Side-chain substitutions in a minibinder for the molybdopterin synthase sulfur carrier subunit

The target is the molybdopterin synthase sulfur carrier subunit from Eurotiomycetidae.

Target sequence: MTGPANNPRTGIGRQTPTSSSSHNLHSKAMATHSSNPVSQGTFTIHYFATASQFTTKNTECLPAPLPLAQLSPLLEERYPGIREKVLVSCGVSLDGEYVDVEEDAQTIIQAGSEVAIIPPVSSG

Starting binder sequence: PLYLYIVYFLDGNGFEIKRLMFYYDKDDPNPKYSSKEEMKEDMERRIEETKKKYNVVRVMRFKMPKDKLMAIIQILQ

Predicted structure:
Amino acid sequence: MTGPANNPRTGIGRQTPTSSSSHNLHSKAMATHSSNPVSQGTFTIHYFATASQFTTKNTECLPAPLPLAQLSPLLEERYPGIREKVLVSCGVSLDGEYVDVEEDAQTIIQAGSEVAIIPPVSSG
Amino acid sequence: PLYLYIVYFLDGNGFEIKRLMFYYDKDDPNPKYSSKEEMKEDMERRIEETKKKYNVVRVMRFKMPKDKLMAIIQILQ
Repeated sequence: MTGPANNPRTGIGRQTPTSSSSHNLHSKAMATHSSNPVSQGTFTIHYFATASQFTTKNTECLPAPLPLAQLSPLLEERYPGIREKVLVSCGVSLDGEYVDVEEDAQTIIQAGSEVAIIPPVSSG
Repeated sequence: PLYLYIVYFLDGNGFEIKRLMFYYDKDDPNPKYSSKEEMKEDMERRIEETKKKYNVVRVMRFKMPKDKLMAIIQILQ
């Protein structure tokens, strides 16, 4: 674990990140924000464009851990119709990187991660 | 696959203020950039310019397959 960053800071400035008991400062390279939900065991999902319109949300916290394969069913349960009307045309990002829900079905979305539902972009 | 780099700029309520897209294809007969690194440098420059122009609270960057995002628009109408 990297928790013991009490190393002499060998240029690893990754150090005293524990400066506060919340210490979880060495959170994994989340996007630029620490928008991690307050309650433990959640991840953040972001909805853009038509996904935001369908869910009427820009972002929300969902229980973690969650297998990536279960994301689509979970969203369908919460927002009936989203799978066929929105998700079929969307890319999914996990921590800024595209994930293929079927190819990467074994991936687990961990607490503190960020997921994004990115619909097709119109030619601007 | 080729990748599209999408940047979303959000306000304090999480609404999209602006969106930029960047792309590099080494096989493009008429490329805008000489390299992927040049494209990424331009992307970061324009991000900083956009942050000065708009009341941006959060910037989110995504790397997505270009064909996944561009071609789907026509299929869905």

All structures and effects on binding described here are computed by a predictive model, and none has been measured in a laboratory.

The first mutant, R58V, is predicted to weaken binding greatly relative to the starting binder, which serves as the baseline. R58, on the binder's third strand, forms a salt bridge with target E114. Valine suits a strand but has neither the charge nor the reach to pair with that glutamate, and the model can no longer place the binder reliably. Arginine stays.

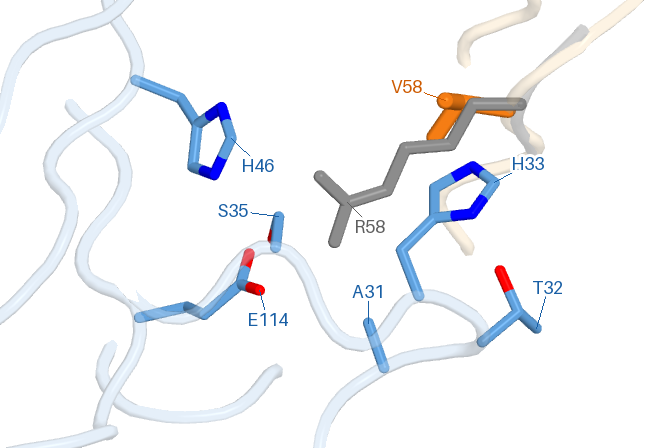
R58V overlaid on the baseline pose near target H46 and E114, with the old side chain in gray, the new one in orange and target residues in blue. Here and below, any dashes link polar atoms that lie close in one sampled model; some don't hold up in repeat predictions, and the text doesn't count them.

The double mutant I6A/M60G ranks far lower than the baseline. Binder I6, on the first strand, only grazes target V121, while M60, on the third, rests against target H46. Both substitutions remove hydrophobic bulk, and glycine also tends to loosen a strand. No dependable binding arrangement emerges, which could reflect damage to the interface or to the binder's own fold. Neither substitution is kept.

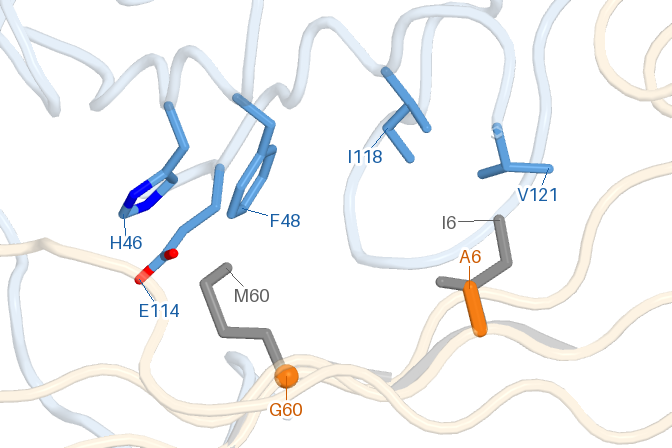
I6A/M60G overlaid on the baseline pose, with target H46, F48, E114, I118 and V121.

On its own, M60Y underperforms in silico. The tyrosine gives up methionine's contact with target H46, lies against target F48, A116 and I118, and hydrogen bonds to target S93. The binder shifts, gaining contacts through its Y8, L10 and R19, but its F62 loses target F48 and A116 and its M64 loses target G91. The new ring seems to compete for a surface that F62 already covers well, so the added contacts bring no net benefit. Methionine is retained.

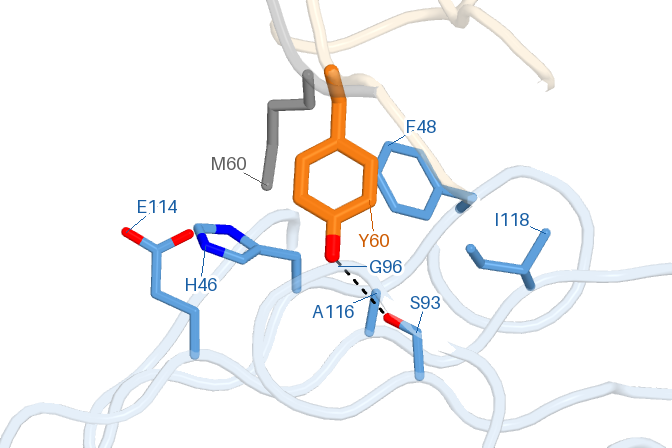
M60Y among target H46, F48, S93, A116 and I118.

R58Q/L69Y is expected to hurt binding. Glutamine at binder position 58 is polar but lacks the charge for a salt bridge with target E114. L69, in the binder's second helix, lightly touches the target stretch from I118 to V121, where a rigid tyrosine may be hard to accommodate. The mutant's placement is uncertain and the two effects cannot be separated. The baseline is unchanged.

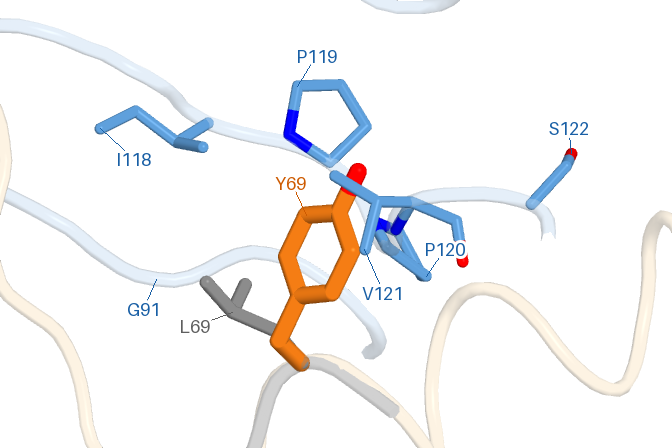
L69Y overlaid on the baseline pose, beside target G91 and I118 through S122.

With R19Q/R58F, predicted binding weakens sharply. Binder R19, on the second strand, has only a glancing contact with target V121, whereas R58 supplies the charge that meets target E114. Phenylalanine offers bulk without that charge, and the model finds no convincing complex. The lost salt bridge is the likelier cause, although R19Q may contribute, and the pair is dropped.

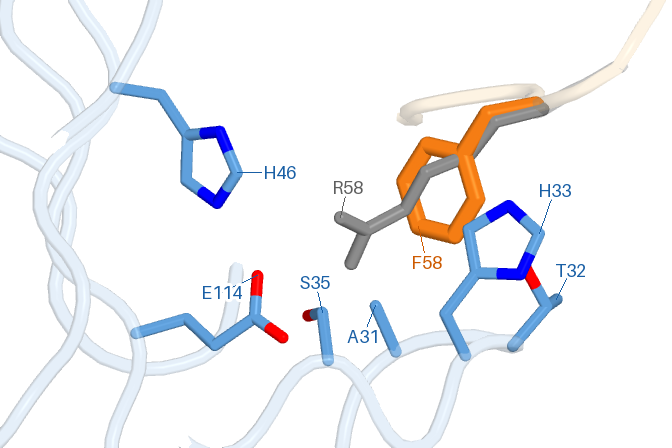
R58F overlaid on the baseline pose, near target H33, H46 and E114.

The single substitution R58A also ranks far lower. Alanine removes the salt bridge to target E114 and leaves the binder without a well-defined position. Because so small a side chain is unlikely to clash, the result suggests that the trouble at this position comes from losing arginine itself. The starting binder remains the baseline.

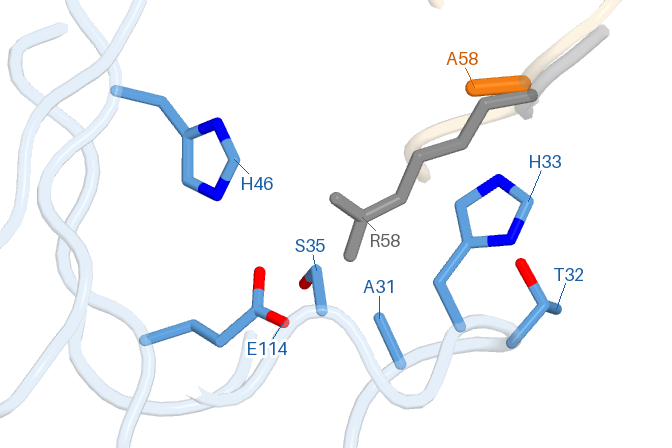
R58A overlaid on the baseline pose, near target H33, H46 and E114.

L76E outperforms the baseline in silico. L76 sits in a loop at the binder's C-terminal end and brushes target S89 and P120, while the glutamate makes no persistent contact with the target. The contacts therefore do not explain the gain, though a charged residue may suit an exposed position better than leucine does. L76E is carried forward.

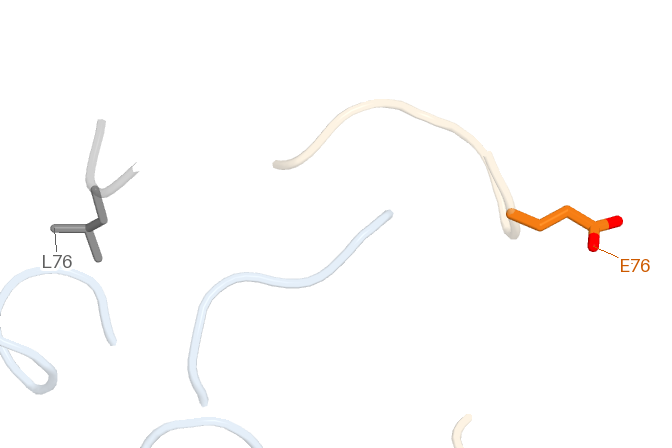
L76E with the previous binder overlaid on the new pose, and no target residue near enough to draw.

Against this new baseline, M60T/A71D is predicted to weaken binding severely. Threonine is shorter than the methionine that reaches target H46. Binder A71, in the second helix, shares a backbone hydrogen bond with target V121, and aspartate would bring a negative charge close to that nonpolar residue. Either substitution could account for the model's failure to settle on a complex, and both are discarded.

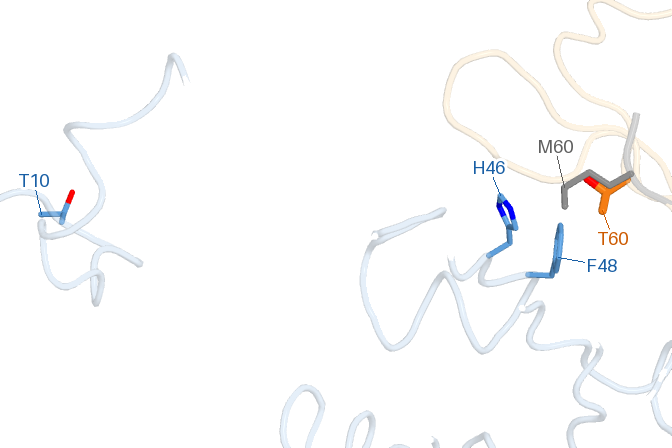
M60T with target T10, H46 and F48.

M64G ranks lower than the baseline. From the binder's third strand, M64 fits against target G91, Y98 and I118, whereas glycine keeps only a faint contact with Y98. The binder shifts, so that its L10 and M60 meet target F48 and its K63 meets target E97, while its F15 and M21 lose target N58 and V121, respectively. The methionine appears to fill a space that helps set the binder's position, and it stays.

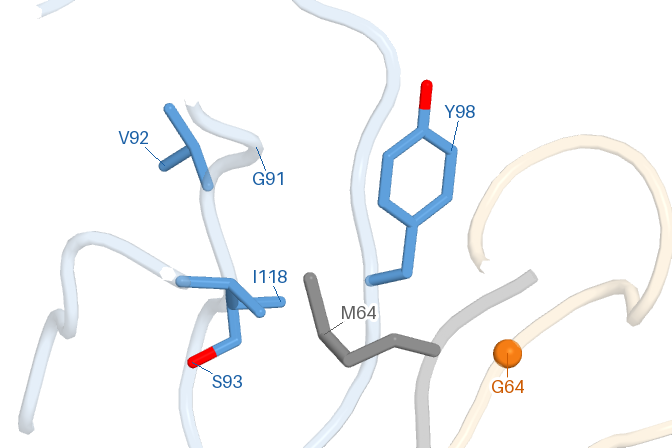
M64G with target G91, V92, S93, Y98 and I118.

P65A is expected to hurt binding considerably. Binder P65, toward the end of the third strand, lies against target Y98, and with alanine there the binding mode becomes uncertain. Proline rings pair well with aromatic side chains and also restrict the backbone, so the substitution may cost both a contact and a local shape. It is not adopted.

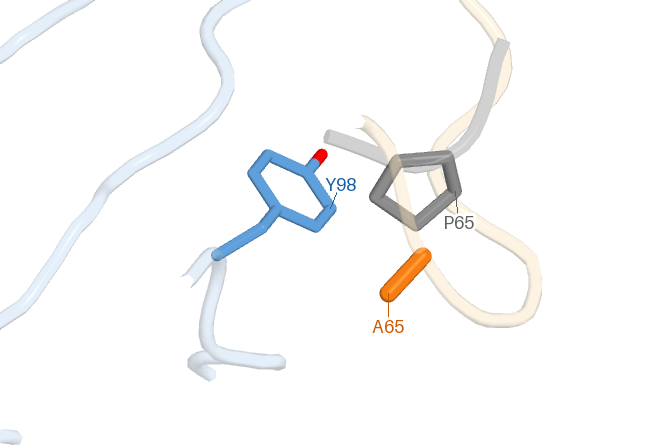
P65A beside target Y98.

L69M is predicted to strengthen binding greatly. In the baseline, this leucine of the binder's second helix contacts target I118 and makes a backbone hydrogen bond with target V121. Methionine keeps the I118 contact, although the hydrogen bond is not seen in this mutant, and binder Y8 now reaches I118 too. These modest differences do not fully explain so large a gain, but a flexible, unbranched chain may let the surfaces fit more closely. L69M joins L76E in the baseline.

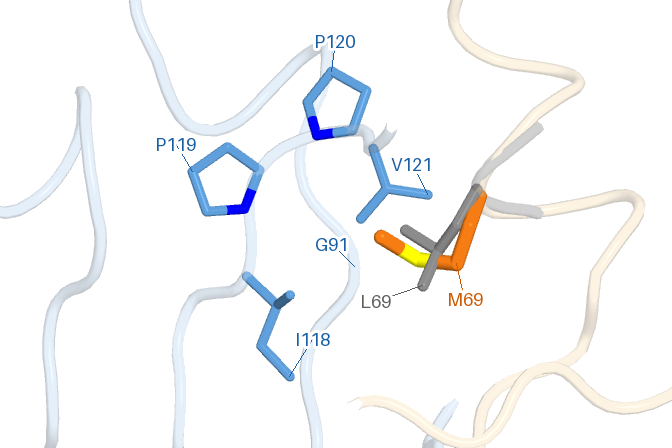
L69M with the previous binder overlaid on the new pose, beside target G91 and I118 through V121.

The mutant F15N/K63R ranks higher than that baseline. In a binder loop, F15 leans on target N58, and asparagine replaces this contact with a hydrogen bond, a natural match between two amides. On the third strand, R63 preserves lysine's backbone hydrogen bonds to target G96 and Y98 and adds both packing and a salt bridge with target E97. Each substitution offers a plausible benefit, but neither is tested alone. Both are carried forward.

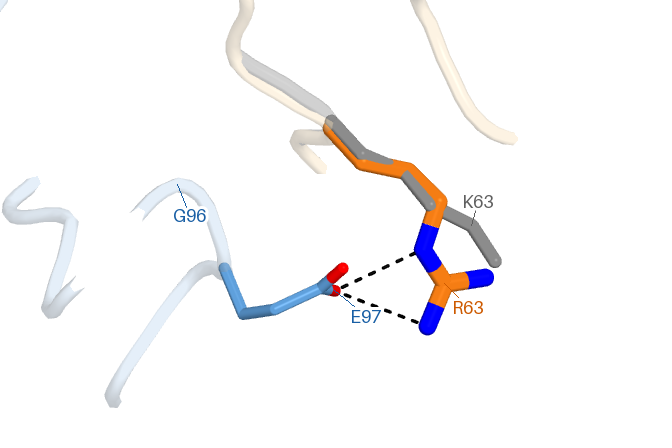
K63R with target G96 and E97.

P65V underperforms the updated baseline by a wide margin in silico. It removes the binder proline that rests on target Y98, and no reliable complex is obtained. Valine is nonpolar and close to proline in size, yet it fares poorly as alanine did, which suggests that the ring's shape or its backbone constraint is what matters. Proline is kept.

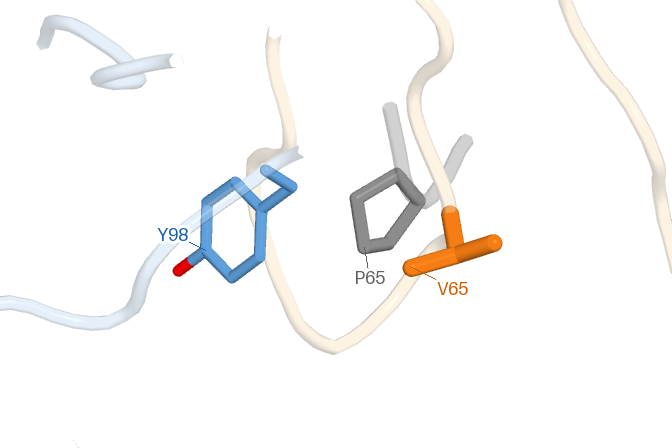
P65V overlaid on the baseline pose, beside target Y98.

For G14K/M64Y, the prediction is much weaker binding. Binder G14 lies in a loop just touching target N58, and lysine could restrict a turn that glycine makes easily. Binder M64 sits among target G91, S93, Y98 and I118, where a tyrosine ring may be too broad. The mutant cannot be positioned with confidence, and the loss cannot be assigned to either substitution. The baseline stands.

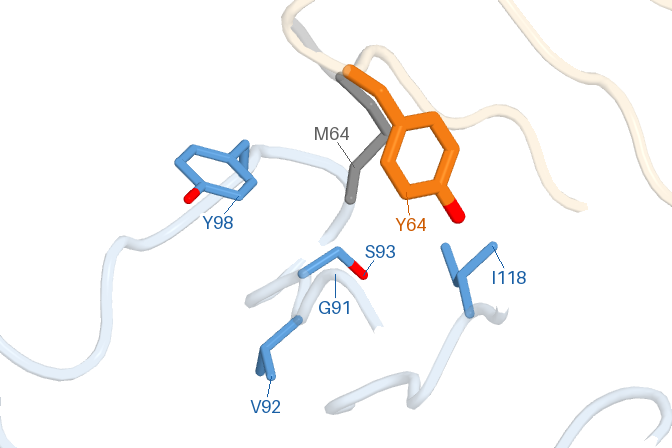
M64Y overlaid on the baseline pose, with target G91, V92, S93, Y98 and I118.

R63G is expected to hurt binding badly. Glycine removes the binder side chain that pairs with target E97, and the model no longer finds a consistent fit. In principle glycine can still make the backbone hydrogen bonds to target G96 and Y98, but its flexibility probably makes the strand less able to hold them in place. R63 remains.

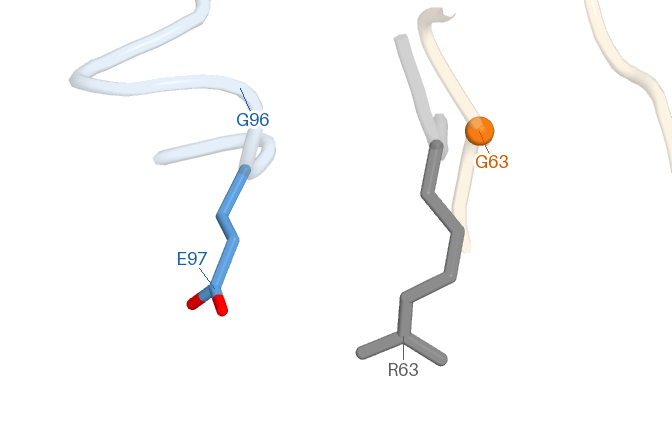
R63G with target G96 and E97.

L4F/R58N ranks lower than the baseline. Binder L4, on the first strand, skims target V121 and R58 pairs with target E114, but neither replacement keeps a lasting target contact. Binder K68 gains a salt bridge with target D100, while binder R19 and M70 lose target V121 and binder M64 lets go of target S93. The decline agrees with the other replacements of R58, although L4F may share in it. Neither substitution is kept.

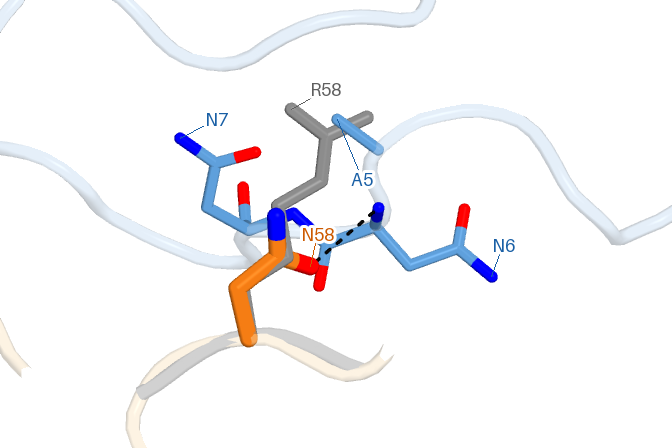
R58N with the previous binder overlaid on the new pose, near target A5, N6 and N7.

The best design overall carries F15N/K63R/L69M/L76E. It ranks far higher than the starting binder, and its interface is predicted with confidence.

Final binder sequence: PLYLYIVYFLDGNGNEIKRLMFYYDKDDPNPKYSSKEEMKEDMERRIEETKKKYNVVRVMRFRMPKDKMMAIIQIEQ

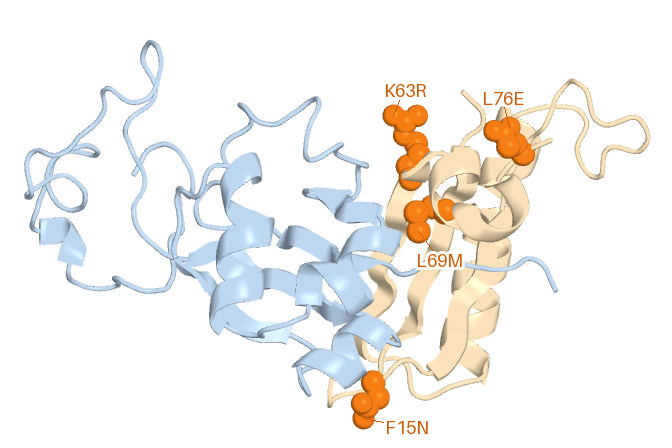
The whole final complex, with the target in pale blue, the binder in pale orange and the F15N/K63R/L69M/L76E side chains as orange spheres.

The predictions favor a binder whose third strand carries the interface, with positive charges facing the target's glutamates. Binder R58 pairs with target E114, and every mutant lacking it ranks lower. Binder R63 pairs with target E97 while its backbone bonds to target G96 and Y98. Around these charges, the preferred side chains are nonpolar and of particular shapes: binder M60 against target H46, F62 across target F48, S93, A116 and I118, M64 among target G91, S93, Y98 and I118, and P65 on target Y98. The role of F62 is inferred from its contacts, since it is never substituted.

Beyond that strand, the predictions favor methionine at binder position 69, which joins binder Y8 around target I118 and, in the final model, also touches target G91 and makes a backbone hydrogen bond to target V121. Binder R19, M21 and M70 surround that same valine. Glutamate is preferred to leucine at peripheral position 76, and an asparagine at position 15 facing target N58 is favored at least in combination with R63. The substitutions to avoid are those that remove the charge at position 58, put glycine into the third strand, replace the proline at 65, or put tyrosine at 60 and possibly at 64 or 69. New contacts are not expected to help when they displace ones that already fit.